Engineer: The target is an SH3b domain-containing protein from an unclassified Calothrix, possibly just one domain: MNPISKQIAFFGTFLTLAIAPGLFLQTPSASATPICTVTGIQTGQLALRFSPNGKSRAGLNNGNQVVPIQARGNWFYVRVISGPNNRVTGLKGWVNSNYLYCS

The starting design is a 77-residue minibinder: DALSAAEVRRIRNKIFAFLLENNLPGANSDEQFAALVRALIKALKKRAKKGEDTEEEKEMLRLAEEFIRAYEAEQAQ

The predicted pose of the binder on its target:
């Protein structure tokens, strides 16, 4: 019934995350799923590729949003959640992360 | 010499990739992201004091500290 008591229960909580053997990260709260926004394209589109630096399967525009799944150097494997059209939204592929702003 | 915005973003993405590969949560704001990076610095420093850090972790610590310096300088404006 009292929302203040629930807020008090969460206010001082921290999570300890085990990143690797002996490497622990303490965070003040759980965060949302990571999301990246496409940015910085000067001309054309950001290619969504089948493999790192490989053949293009689709293009993305500034402002499109993706969920990062995996990183391999400068290449992020992503799933498109807000693409330029419904055919591209939902696709997965590799993008040059120089054109991503991630949080 | 101050880093350009593009250089800071590239450093941010390297830190983000390291966090992503270790299944860490995302951040809902620049302030939350900086808090994660500060926590990462603390954890990496503990590992370094024990002599247990890898070469990748040494590089990540350097990048994370550089990112925080740039972030704090921007906030002081």

Where does it sit?

Analyst: Its first helix lies against the target's Pro34, Pro68, Phe76 and Tyr101. The following loop and second helix cover the target's Leu17, Ile19, Leu23 and Leu25. All structures and effects here come from comparing predictions, not from measurement.

Engineer: Take arginine 12 to histidine, leucine 20 to isoleucine, asparagine 22 to methionine and aspartate 30 to lysine. The originals contact the target's Tyr101 to Ser103, Pro68, Gln70 and Ile19. True or false: predicted binding falls below the start's.

Analyst: True, far below. No reliable pose emerges, so the cause is unresolved.

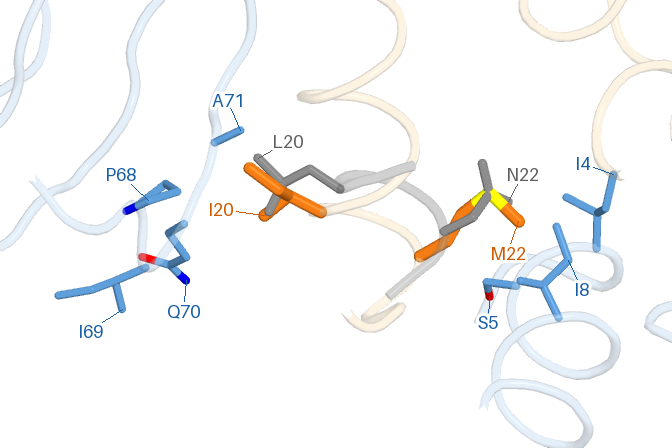
Leucine 20 to isoleucine and asparagine 22 to methionine near target Pro68 and Gln70, with old side chains gray, new ones orange and target residues blue. In every panel, a dashed line is a polar contact in that particular model; the text follows the consensus of the predictions, so the two can differ.

Engineer: Next, asparagine 13 to glutamine, glutamate 21 to glutamine, alanine 39 to aspartate and arginine 47 to histidine. The originals hydrogen-bond to the target's backbone, except Ala39, which rests on its Leu25. Does predicted affinity improve?

Analyst: No, it drops sharply. Gln13 and His47 keep their bonds, Gln21 loses its bond, and Asp39 only grazes target Leu25, where a charge may be unwelcome.

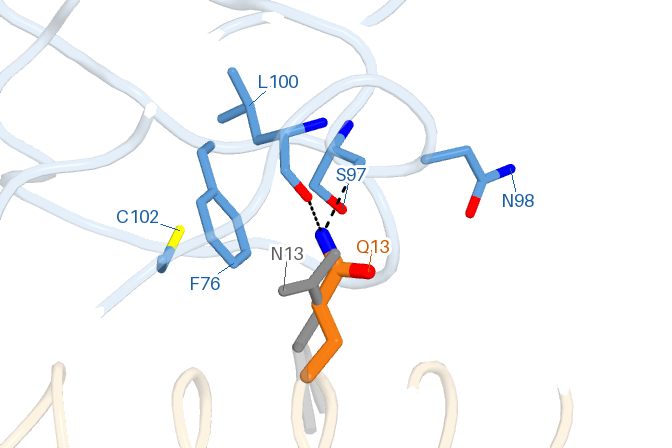
Asparagine 13 to glutamine beside target Ser97 and Leu100.

Engineer: Should alanine 27 to tyrosine, asparagine 28 to valine, leucine 40 to isoleucine and glutamate 57 to tyrosine enter affinity maturation? The originals only brush the target.

Analyst: No, they seem to undermine predicted binding severely. Only Tyr27 makes steady contact, with target Ser103, while the binder's Phe16 loses that residue and Cys36. Perhaps the loop crowds it.

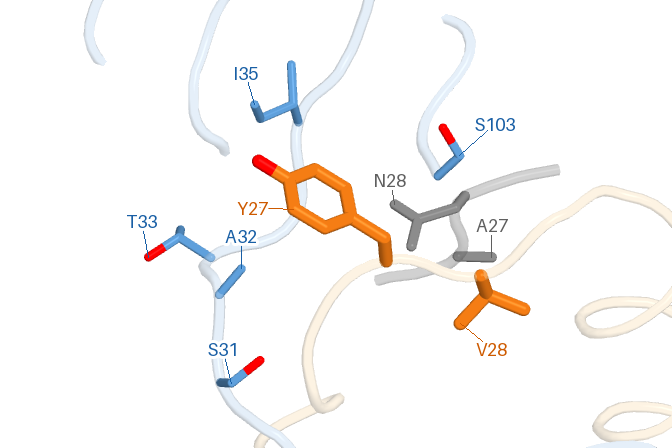
Alanine 27 to tyrosine and asparagine 28 to valine near target Ala32 and Ser103.

Engineer: Consider arginine 12 to histidine, leucine 20 to valine, leucine 40 to lysine and arginine 47 to leucine. The originals meet the target's Tyr101, Pro68, Leu25 (faintly) and Pro21, respectively. True or false: modelled binding weakens.

Analyst: True, greatly. Without a dependable pose, no single mutation can be blamed.

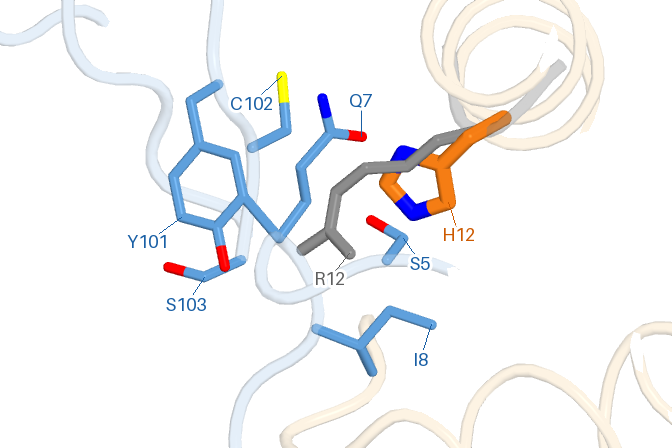
Arginine 12 to histidine near target Tyr101, Cys102 and Ser103.

Engineer: Tell me whether asparagine 23 to arginine with alanine 39 to glutamine improves predicted affinity. Asn23 has no steady partner; Ala39 touches target Leu25.

Analyst: No, it drops. Arg23 skims target Leu17, and Gln39 trades Leu25 for packing and a backbone bond at target Gln26. The small nonpolar contact may be worth more.

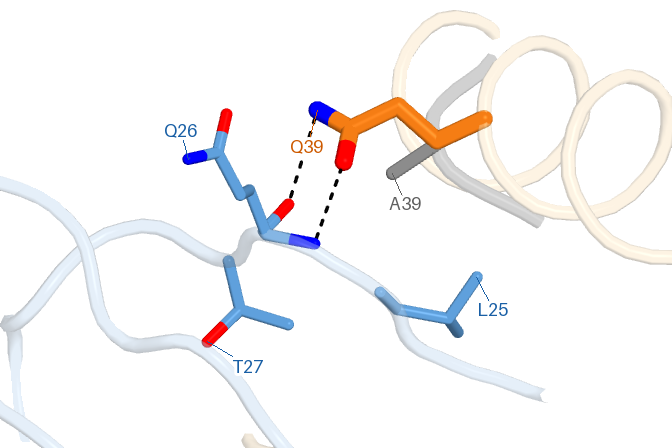
Alanine 39 to glutamine beside target Leu25 and Gln26.

Engineer: Should we adopt glutamate 21 to arginine, proline 25 to leucine, aspartate 30 to alanine and alanine 43 to lysine? Glu21 and Asp30 hydrogen-bond to target Ala71 and Tyr101; the others make glancing contacts.

Analyst: No, expected binding is far weaker, with no trustworthy pose. Losing both bonds and proline's stiffness could contribute.

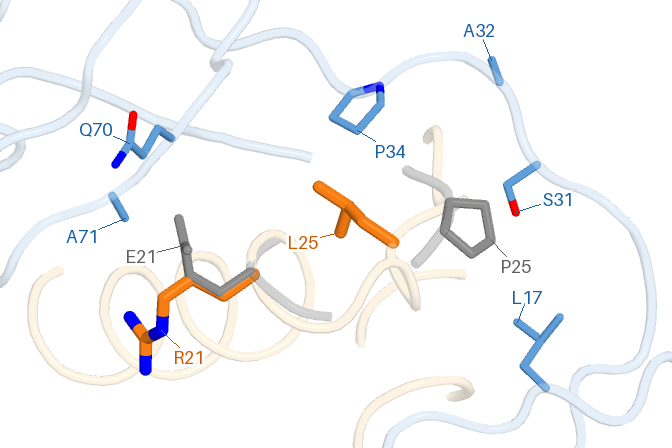
Proline 25 to leucine and glutamate 21 to arginine, overlaid on the earlier pose near target Pro34 and Ala71.

Engineer: Now phenylalanine 16 to methionine, glutamate 21 to methionine, alanine 27 to valine and asparagine 28 to proline. Phe16 nestles among the target's Pro34, Pro68 and Phe76, Glu21 bonds to its Ala71, and the others barely reach it. True or false: predicted binding suffers.

Analyst: True, badly. The placement is too uncertain to explain why.

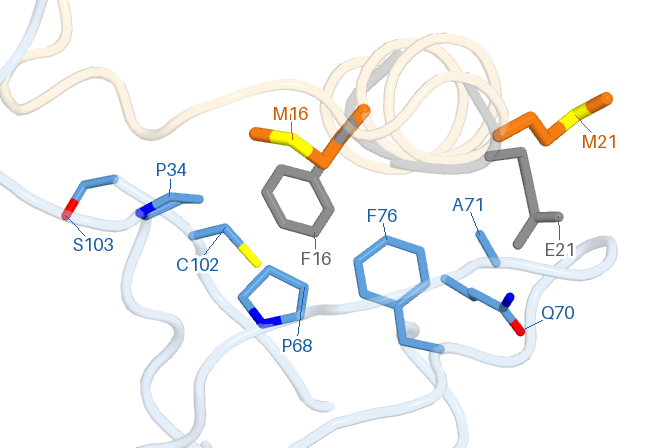
Phenylalanine 16 to methionine and glutamate 21 to methionine near target Phe76 and Ala71.

Engineer: Does phenylalanine 16 to tyrosine with proline 25 to serine raise computed affinity? Phe16 occupies that pocket, and Pro25 grazes target Pro34.

Analyst: No, it falls steeply. Tyr16 bonds to the backbone of target Ser103 but leaves Pro34, Cys36 and Phe76, while Ser25 stays marginal. The hydroxyl may suit this greasy pocket poorly.

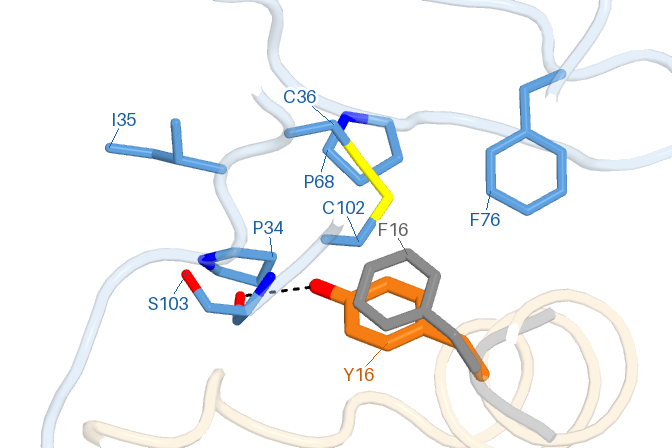
Phenylalanine 16 to tyrosine among target Pro34, Phe76 and Ser103.

Engineer: Should arginine 12 to lysine, phenylalanine 16 to isoleucine, glutamate 21 to lysine and arginine 47 to lysine advance? The originals engage the target's Tyr101, the pocket, Ala71 and Pro21, respectively.

Analyst: No, modelled binding declines. Lys47 holds on, but Lys21 has no steady partner, Lys12 retains only target Cys102, and Ile16 only Phe76 and Cys102. The binder's Asp30 also releases target Tyr101. Thinner packing plausibly costs affinity.

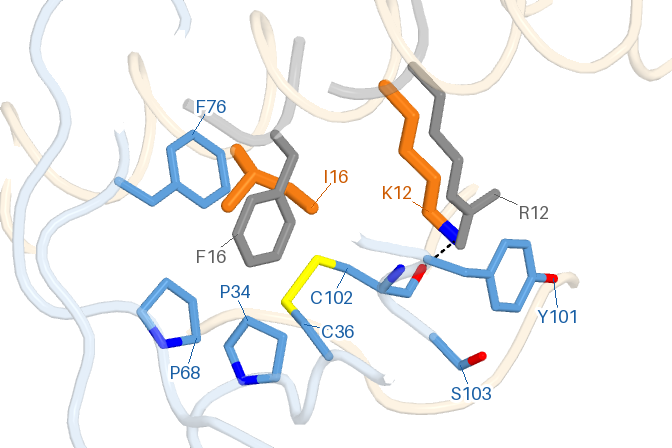
Phenylalanine 16 to isoleucine and arginine 12 to lysine near target Phe76 and Tyr101.

Engineer: Take leucine 20 to isoleucine and arginine 47 to leucine. Leu20 lies on target Pro68 and Gln70; Arg47 holds target Pro21 and Leu23. True or false: predicted binding worsens.

Analyst: True, considerably. Ile20 keeps its partners, Leu47 loses its own, and the binder shifts. Leucine's side chain cannot donate a hydrogen bond, so an anchor may be gone.

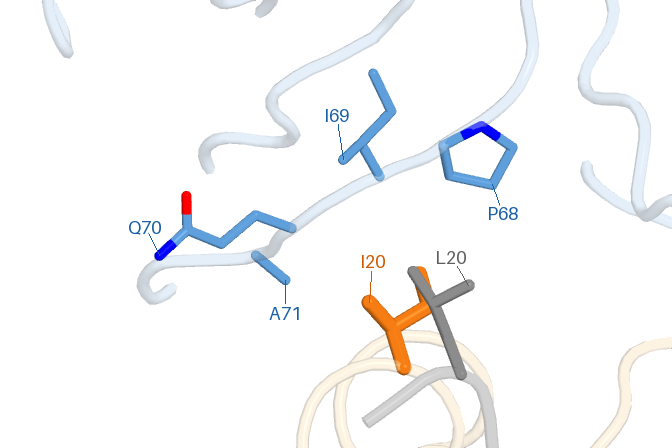
Leucine 20 to isoleucine against target Pro68 and Gln70.

Engineer: Do alanine 2 to glutamine, phenylalanine 16 to methionine, asparagine 23 to arginine and glutamine 32 to arginine improve predicted affinity? Only Phe16, in the pocket, has steady contacts.

Analyst: Yes, and this mutant replaces the start as the running best. Met16 meets target Pro34, Phe76 and Cys102, Arg32 brushes target Ala30, and the other two lack steady partners. The binder's Asn28, Asp30 and Phe33 gain packing on target Ala32, Tyr101 and Ser103. Flexible methionine may let them settle, but it also appeared in a poor mutant, so the credit stays with the group.

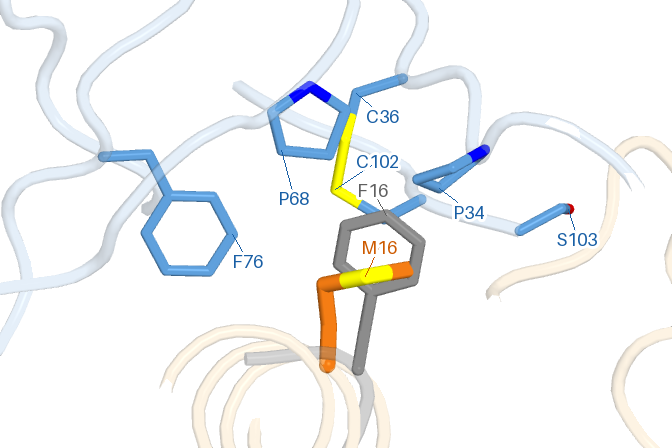
Phenylalanine 16 to methionine among target Pro34, Phe76 and Cys102.

Engineer: Should phenylalanine 18 to aspartate and leucine 40 to serine join it? The originals now rest on target Leu23 and Leu25.

Analyst: No, predicted binding plummets and no convincing pose remains. Polar replacements probably spoil the hydrophobic patch or the binder's own core.

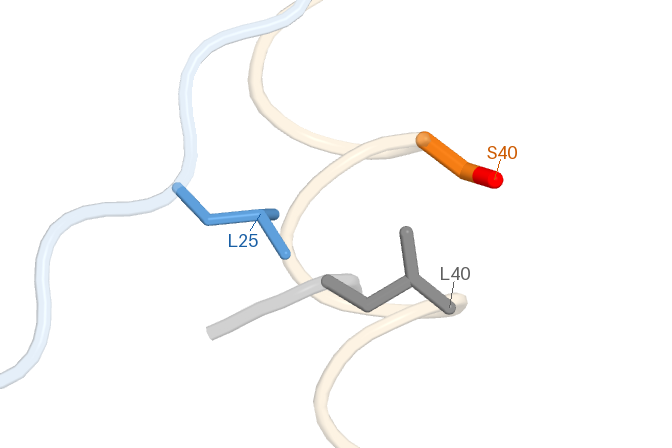
Leucine 40 to serine, overlaid on the earlier pose beside target Leu25.

Engineer: Consider glutamate 21 to lysine and glutamate 74 to glutamine. Glu21 now just grazes target Ala71, and Glu74 has no steady contact. True or false: predicted binding trails the running best.

Analyst: False, it improves, and both mutations carry forward. Neither new residue holds the target, the pose shifts, and the binder's Asn28 leaves target Ala32. The contacts don't explain the gain.

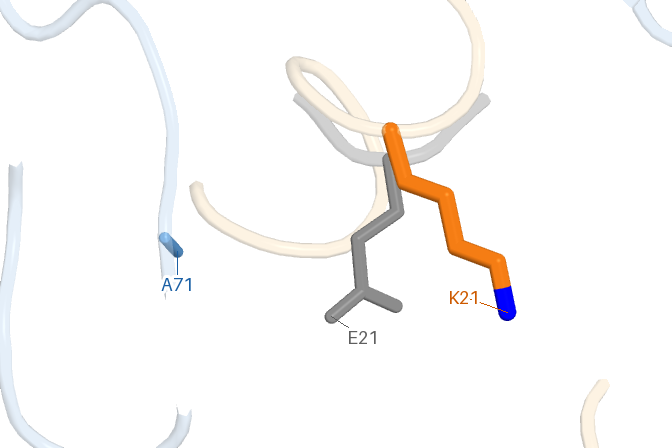
Glutamate 21 to lysine near target Ala71.

Engineer: Does leucine 24 to phenylalanine with asparagine 28 to phenylalanine lift modelled affinity? Leu24 sits among target Leu17, Ile19 and Leu25; Asn28 meets target Ile35 and Ser103.

Analyst: No, it drops. Phe24 retains only target Leu17, while Phe28 keeps the Ser103 backbone bond but moves onto target Ala32 and Thr33. The pose shifts, perhaps because the rings are too bulky.

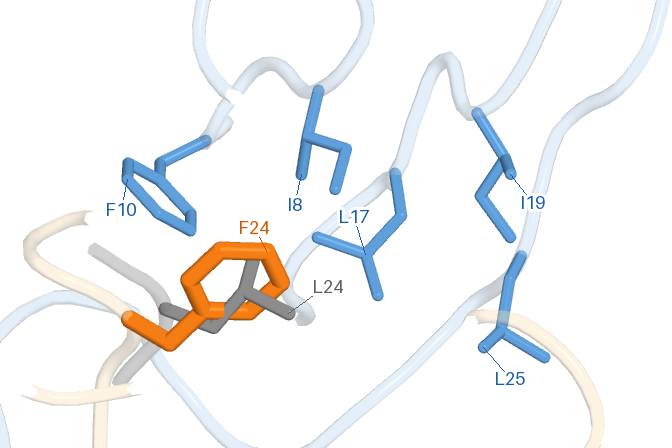
Leucine 24 to phenylalanine near target Leu17, Ile19 and Leu25.

Engineer: Should we include leucine 24 to methionine, proline 25 to lysine, alanine 35 to proline and leucine 44 to phenylalanine? Leu24 and Pro25 share target Leu17, Leu44 touches target Leu23, and Ala35 is free.

Analyst: No, expected binding is much weaker, without a credible pose. Proline may disrupt the second helix, among other possibilities.

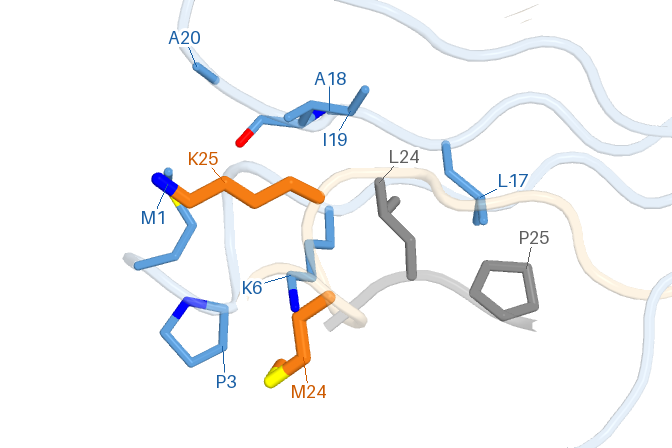
Leucine 24 to methionine and proline 25 to lysine, overlaid on the earlier pose near target Leu17 and Ile19.

Engineer: Combine leucine 24 to methionine and proline 25 to lysine with arginine 32 to phenylalanine and phenylalanine 33 to tryptophan. The first two originals cover target Leu17, Arg32 skims target Ala30, and Phe33 contacts target Ser103. True or false: predicted binding weakens.

Analyst: True, drastically, again with no reliable pose. The recurring loop mutations are suspects, though neither is isolated.

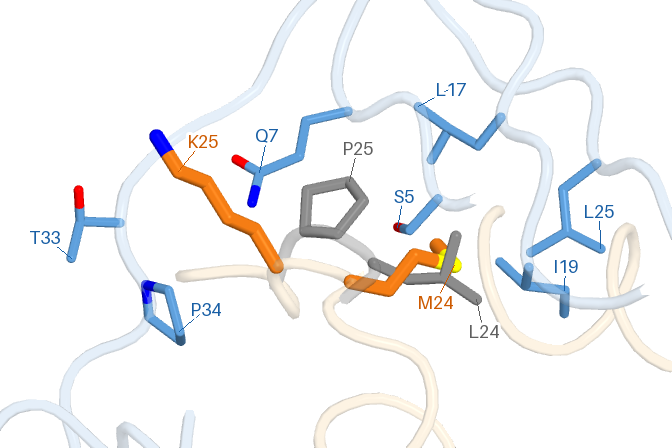
Leucine 24 to methionine and proline 25 to lysine near target Leu17 and Leu25.

Engineer: Which design is best overall?

Analyst: The one carrying Gln2, Met16, Lys21, Arg23, Arg32 and Gln74, confidently posed and predicted to bind far better than the start: DQLSAAEVRRIRNKIMAFLLKNRLPGANSDERFAALVRALIKALKKRAKKGEDTEEEKEMLRLAEEFIRAYEAQQAQ

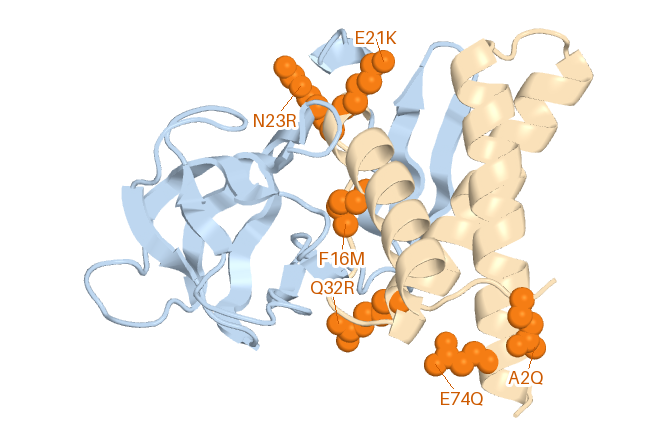
The final complex, with the target pale blue, the binder pale orange and changed side chains as orange spheres.

Engineer: What does this target want?

Analyst: The predictions favor a nonpolar side chain at binder position 16, here methionine, against target Pro34, Pro68 and Phe76, with Leu20 alongside. They favor the binder's Leu24, Pro25, small Ala39 and Leu44 over the target's hydrophobic stretch from Leu17 to Leu25.

Polar anchors complete the interface. The binder's Arg12 and Asp30 hydrogen-bond to target Tyr101, its Arg9, Asn13 and Arg47 bond to the target's backbone, and its loop pairs backbone to backbone with target Ala32 and Ser103.

The predictions disfavor polar replacements on the hydrophobic patches, bulky rings in the loop and removal of Arg12 or Arg47. Since mutations always come in groups, each preference remains an inference.